How do you grip a protein surface that offers both the polar backbone of a strand and, right beside it, a patch of oily side chains? The backbone needs hydrogen-bond partners in precise register, while the patch needs a complementary shape. That is the problem posed by our target, a putative universal stress protein from Nitrososphaera.

Here is the target sequence: MKFTKILVCVDGSESSAKAADYAIEIAKNHGAQMIALNVVVSQLGYAYSSGAFGLVTPSTINDLLAKAKQEARKWFDEIERKAAEQGVKVKTEIVASPTSVVPAIVDYAEKNKVDLIVTGTKGRSGFTKLLLGSVASGVVTYATCPVMVVK

And here is our starting minibinder, 68 residues long: DDNEGKAPIDLFVTVIQEQFEAIKRKTGVEAEIVRRRGKLLRIVARLNAKDALEQLDKIMDAIEAYLQ

All the structures are predictions, and every verdict on binding is computed from them rather than measured.

The binder's first strand pairs with the target's backbone at V147 and V149. Its second helix lies across the target's Y22, I26 and F3 and reaches M1. Mutations are always in the binder, and we compare each variant with the parent, the best design so far.

We begin with I9F+L11A+L56F, whose predicted effect is strongly negative. In the parent, strand residues I9 and L11 and helix residue L56 all converge on the target's M148. The variant cannot be placed reliably. Reshaping that cluster may spoil its fit, but we cannot blame any one mutation.

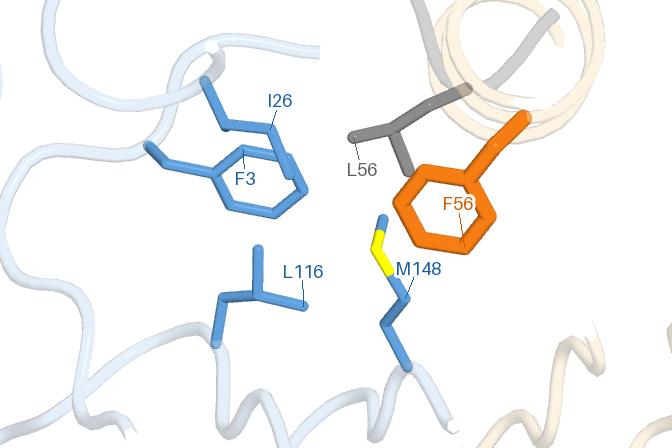
L56F beside target F3, I26, L116 and M148, with the old side chain gray, the new one orange and target residues blue. Here and below, any dashes link polar atoms that lie close in one sampled model; some don't hold up in repeat predictions, and the text doesn't count them.

A7K+L47G+D57N also has a strongly negative predicted effect. Helix residue 57 trades its hydrogen bond with the target's H30 for contact with M1, and the binder's A49 and L53 let go of the target's Y22. Loop residue 7 still only grazes the target. Glycine at 47, in the third strand, may loosen the fold beneath the interface.

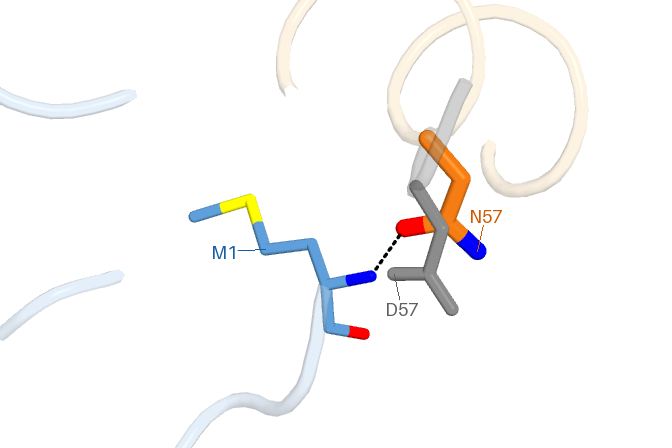
D57N near target M1, with the old binder laid onto the new pose.

For P8G+I9V+D10L+L53V, the predicted effect is positive. Proline has no amide hydrogen to donate; glycine does, and loop residue 8 now forms a backbone hydrogen bond with the target's K151, plausibly extending the strand pairing. L10 gives up a salt bridge to that lysine but keeps its backbone bond to the target's V149. V9 preserves the old contacts, and as residue 53 withdraws from the target's Y22, the binder's A52 settles against it. All four mutations share the credit and pass into the new parent.

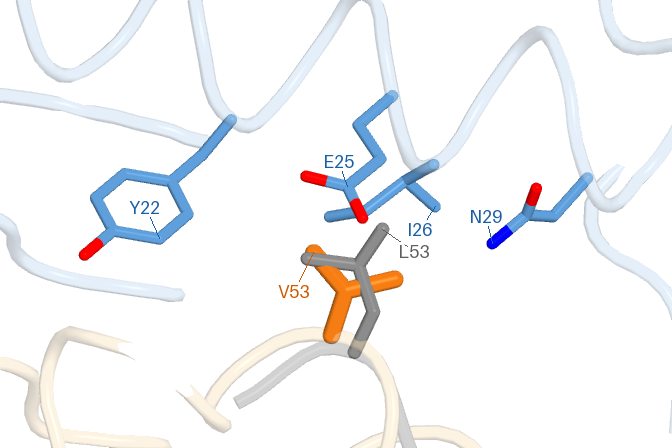
L53V beside target Y22, E25, I26 and N29.

Next comes A31V+V34T+L67A, with an essentially neutral predicted effect. Positions 31 and 34, in the second strand, have no lasting contact with the target before or after. L67 only brushes the target's M1, so alanine seems to have little to lose.

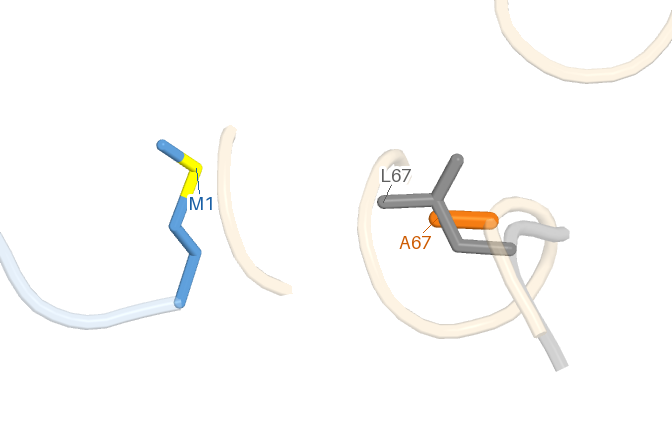
L67A near target M1.

With G8M+L11F+F12L+K50R, the predicted effect is sharply negative, and no dependable complex emerges. Loop residue 50 lies off the parent's interface, but L11 rests on the target's M148, and F12 covers its L132, V140 and V149. Moving the aromatic ring along the strand while replacing the flexible G8 may disrupt the pairing.

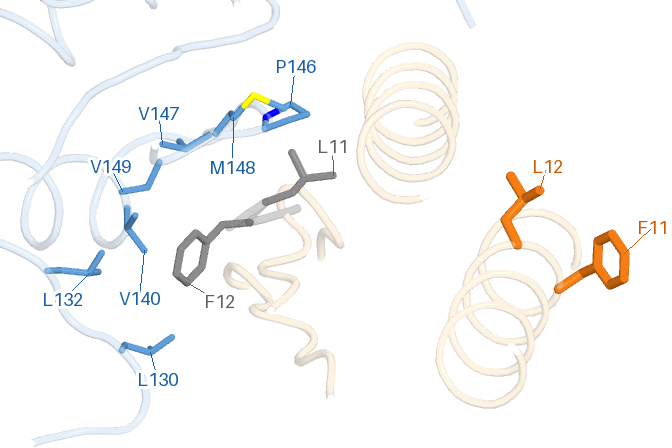
L11F+F12L laid onto the parent's pose, near target L132, V140, M148 and V149.

G8N+V53D+E64R comes out strongly negative in the prediction. N8 retains the backbone bond to the target's K151. D53 gains a hydrogen bond to the target's N29, but puts a charge against its hydrophobic I26. R64 loses both the packing and the hydrogen bond that glutamate makes with the target's M1. Either helix mutation could be costly.

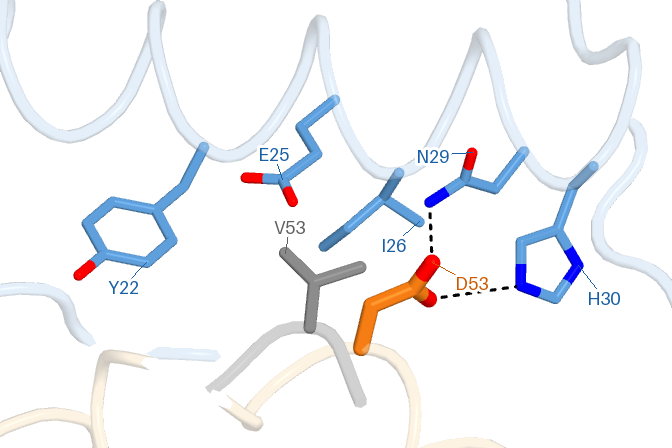
V53D among target Y22, E25, I26, N29 and H30.

The prediction for L10I+T14V+E32D is about neutral. Residue 10 holds the target's V149 through its backbone, which isoleucine can do as well as leucine. Strand positions 14 and 32 stay out of steady contact.

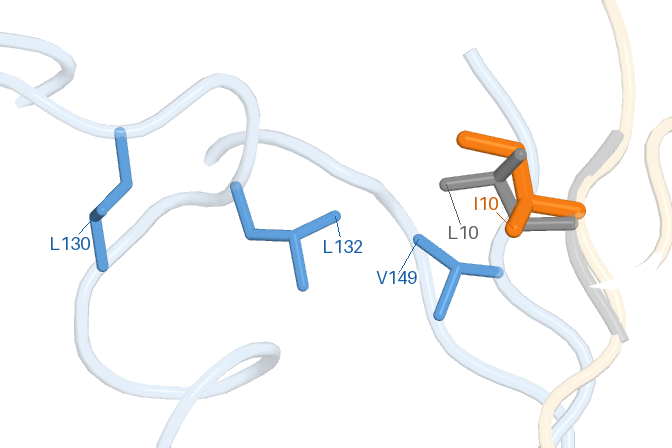
L10I near target L130, L132 and V149.

Now take L10N+F12L+L56F+M60V: the predicted effect is negative. The strand's backbone bonds survive, but L12 keeps its packing only with the target's V140, losing L132 and V149. On the helix, F56 adds the target's H30 and L116, and V60 still meets its M1 and F3. Lost coverage at 12 may outweigh any gain, though this variant does not isolate it.

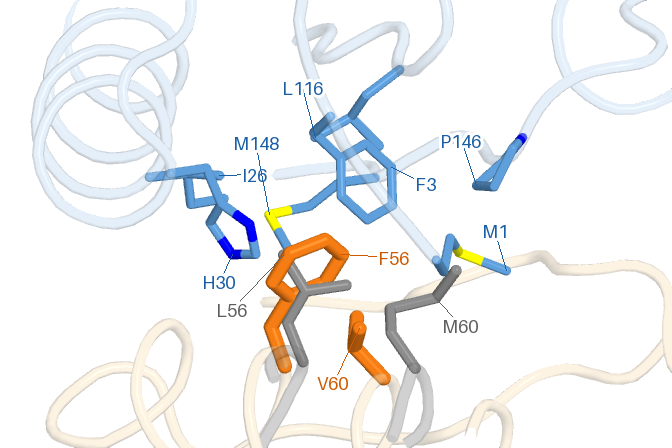
L56F+M60V beside target M1, F3, I26, H30, L116 and M148.

A negative predicted effect also follows D1T+A52M+D57E. M52 reaches beyond the target's Y22 to I26 and M148, but the binder's A49 loses its hydrogen bond to that tyrosine, and its V53 leaves that isoleucine. The longer E57 no longer bonds to the target's H30, while residue 1 stays free. The new contacts appear to come at the expense of existing ones.

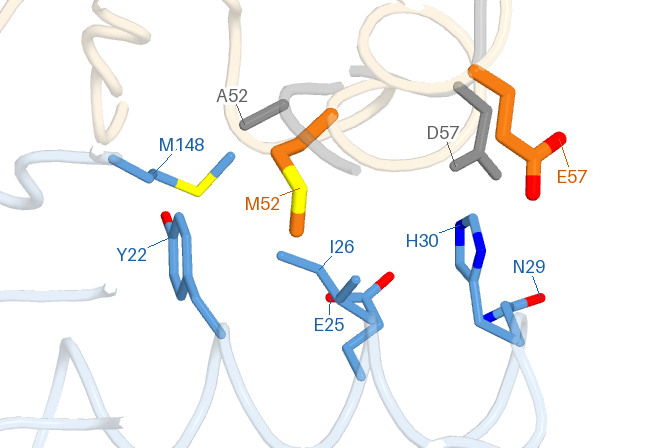
A52M+D57E near target Y22, I26, N29, H30 and M148.

For D2N+L11V+E32T+L67F, we see little predicted change. Valine at 11 still rests on the target's M148, suggesting that a smaller branched side chain suffices there. None of the other new residues engages the target steadily.

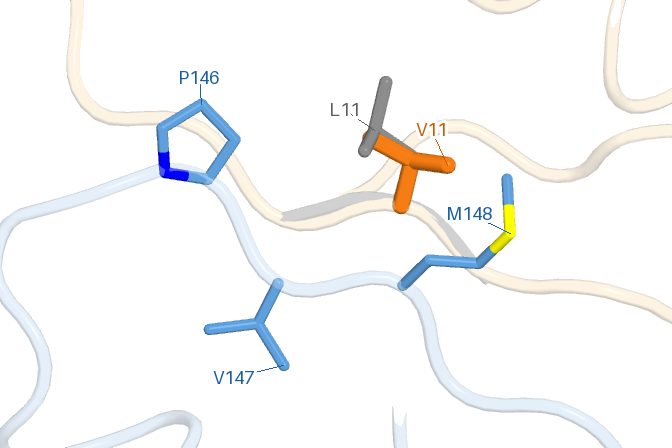
L11V beside target P146, V147 and M148.

V9W+E32D+R42L+A49W has a large negative predicted effect, leaving the binder's placement uncertain. In the parent, V9 and loop residue A49 both meet the target's Y22, so two tryptophans may crowd that spot. Leucine at 42 also cannot reproduce arginine's hydrogen bonds to the target's backbone at V140 and A143.

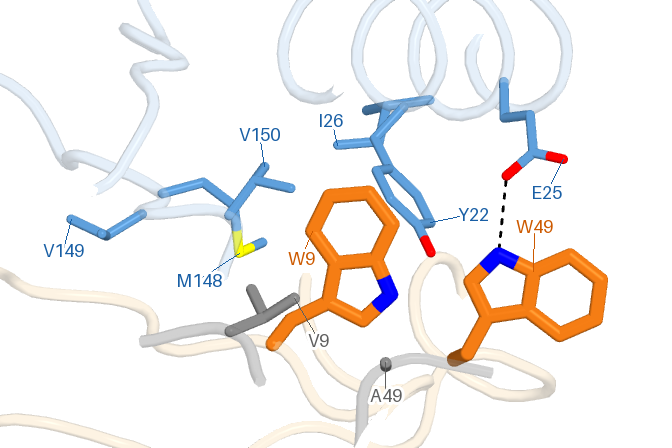
V9W+A49W around target Y22, E25, I26 and M148.

Turning to D1S+L56F+E64D, we find a positive predicted effect. F56 keeps leucine's contacts with the target's F3, I26 and M148 and extends to L116. D64 holds the target's M1 as glutamate does, and S1 stays off the interface. Better filling of the hydrophobic patch is the likeliest explanation, although the mutations are not separated. We have seen L56F in two poorer variants, so its company evidently matters. All three mutations carry forward into the new parent.

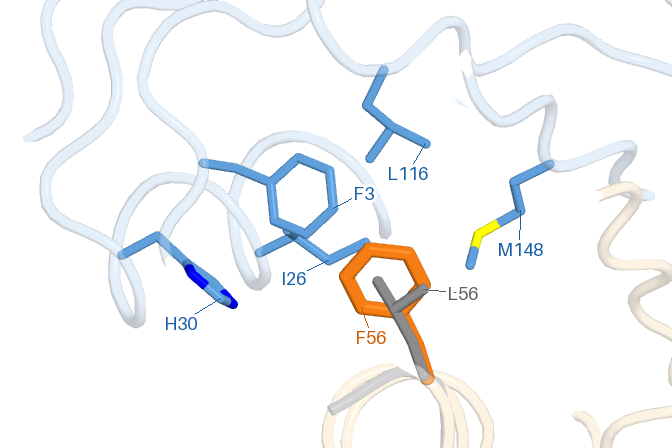
L56F among target F3, I26, H30, L116 and M148.

From this parent, A52E+F56W+D61Q gives a strongly negative predicted effect. There is no trustworthy complex to inspect, but tryptophan may be too large for the space F56 occupies, and E52 brings charge and bulk to where alanine meets the target's Y22. The parent's D61 has only a glancing contact to lose.

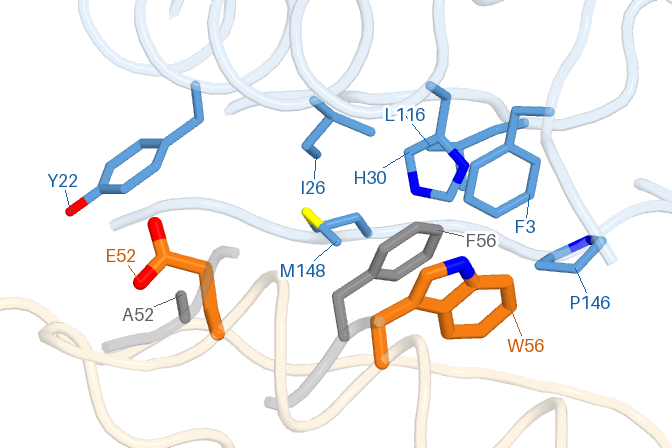
A52E+F56W near target F3, Y22, I26, L116 and M148.

The predicted effect of F12D+F56M+D57T+D64F is heavily negative, again without a reliable placement. Aspartate replaces a ring that lies on the target's V140 and V149, where a charge should be unwelcome. The side chains that hydrogen-bond to the target's H30 and M1 change too, along with F56, so several causes are plausible.

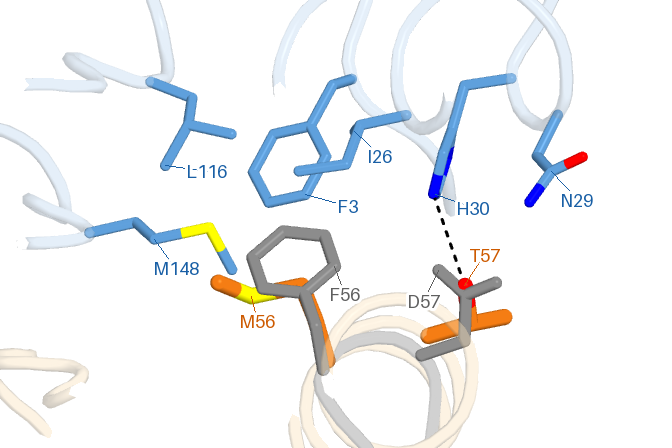
F56M+D57T beside target F3, I26, H30, L116 and M148.

G8Y+V9A+L10K+D64P is strongly negative in its predicted effect. The strand contacts do not explain this: the backbone bonds persist, A9 still touches the target's Y22 and M148, and Y8 adds packing against its K151. P64, however, loses hold of the target's M1, and proline may also distort the end of the helix.

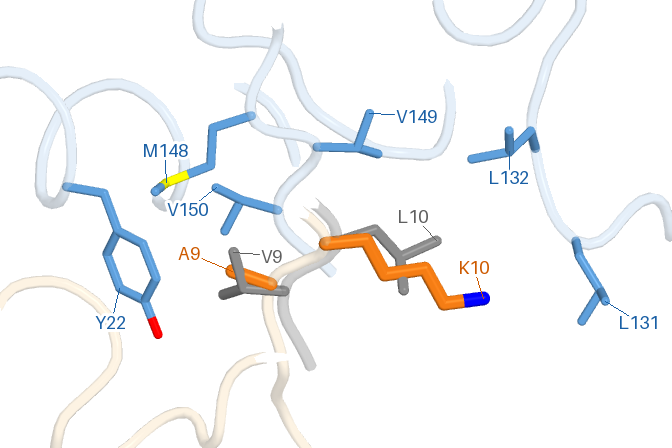
V9A+L10K near target Y22, L132, M148 and V149.

With S1N+F56G+M60F, the predicted effect is negative. Residue 1 remains uninvolved, while glycine at 56 abandons the target's F3, I26, L116 and M148. F60 keeps the target's M1 and F3 but loses P146. A ring one helical turn away apparently cannot make up for the vacancy.

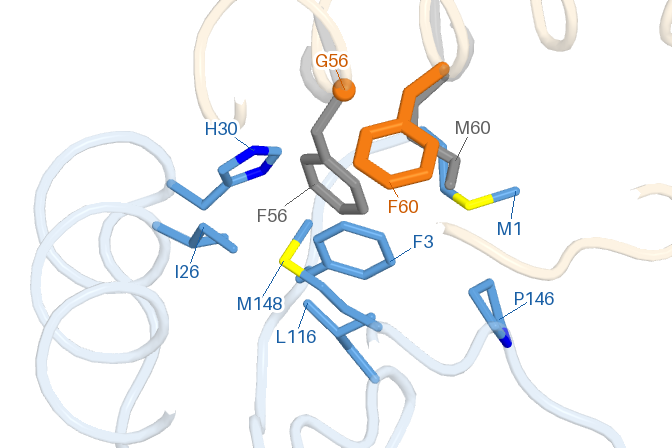
F56G+M60F among target M1, F3, I26, L116, P146 and M148.

The best design overall is therefore the starting binder with D1S+P8G+I9V+D10L+L53V+L56F+E64D. Its interface is modelled with confidence, and it is predicted to bind better than the start.

Here is its sequence: SDNEGKAGVLLFVTVIQEQFEAIKRKTGVEAEIVRRRGKLLRIVARLNAKDAVEQFDKIMDAIDAYLQ

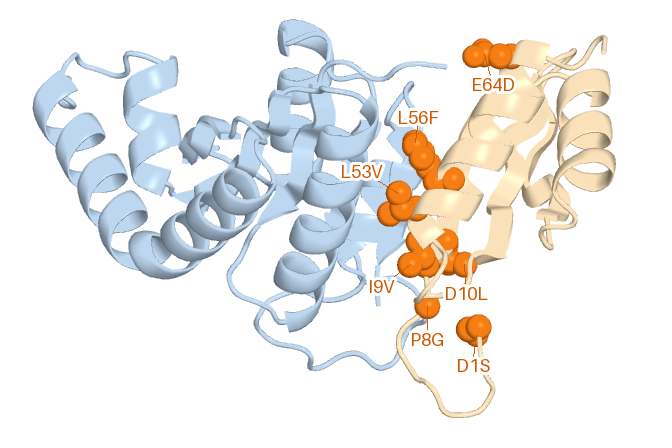
The whole final complex, with the target pale blue, the binder pale orange and side chains that differ from the start as orange spheres.

So what does this target want? The predictions favor a binder whose backbone at 8, 10 and 12 pairs with the target's K151, V149 and V147. They favor glycine at 8, modest aliphatic side chains at 9 through 11, and phenylalanine at 12; a salt bridge from 10 appears dispensable. On the helix, they favor small nonpolar residues at 52 and 53, phenylalanine in the hydrophobic patch at 56, and methionine at 60. Aspartate at 57 and an acidic residue at 64 supply hydrogen bonds to the target's H30 and the backbone of its M1.

Because the mutations come in groups, the warnings are inferences. The predictions lean against bulky rings at 9 and 49, charge at 12, 52 or 53, tryptophan or glycine at 56, and anything at 64 that lets go of the target's first residue.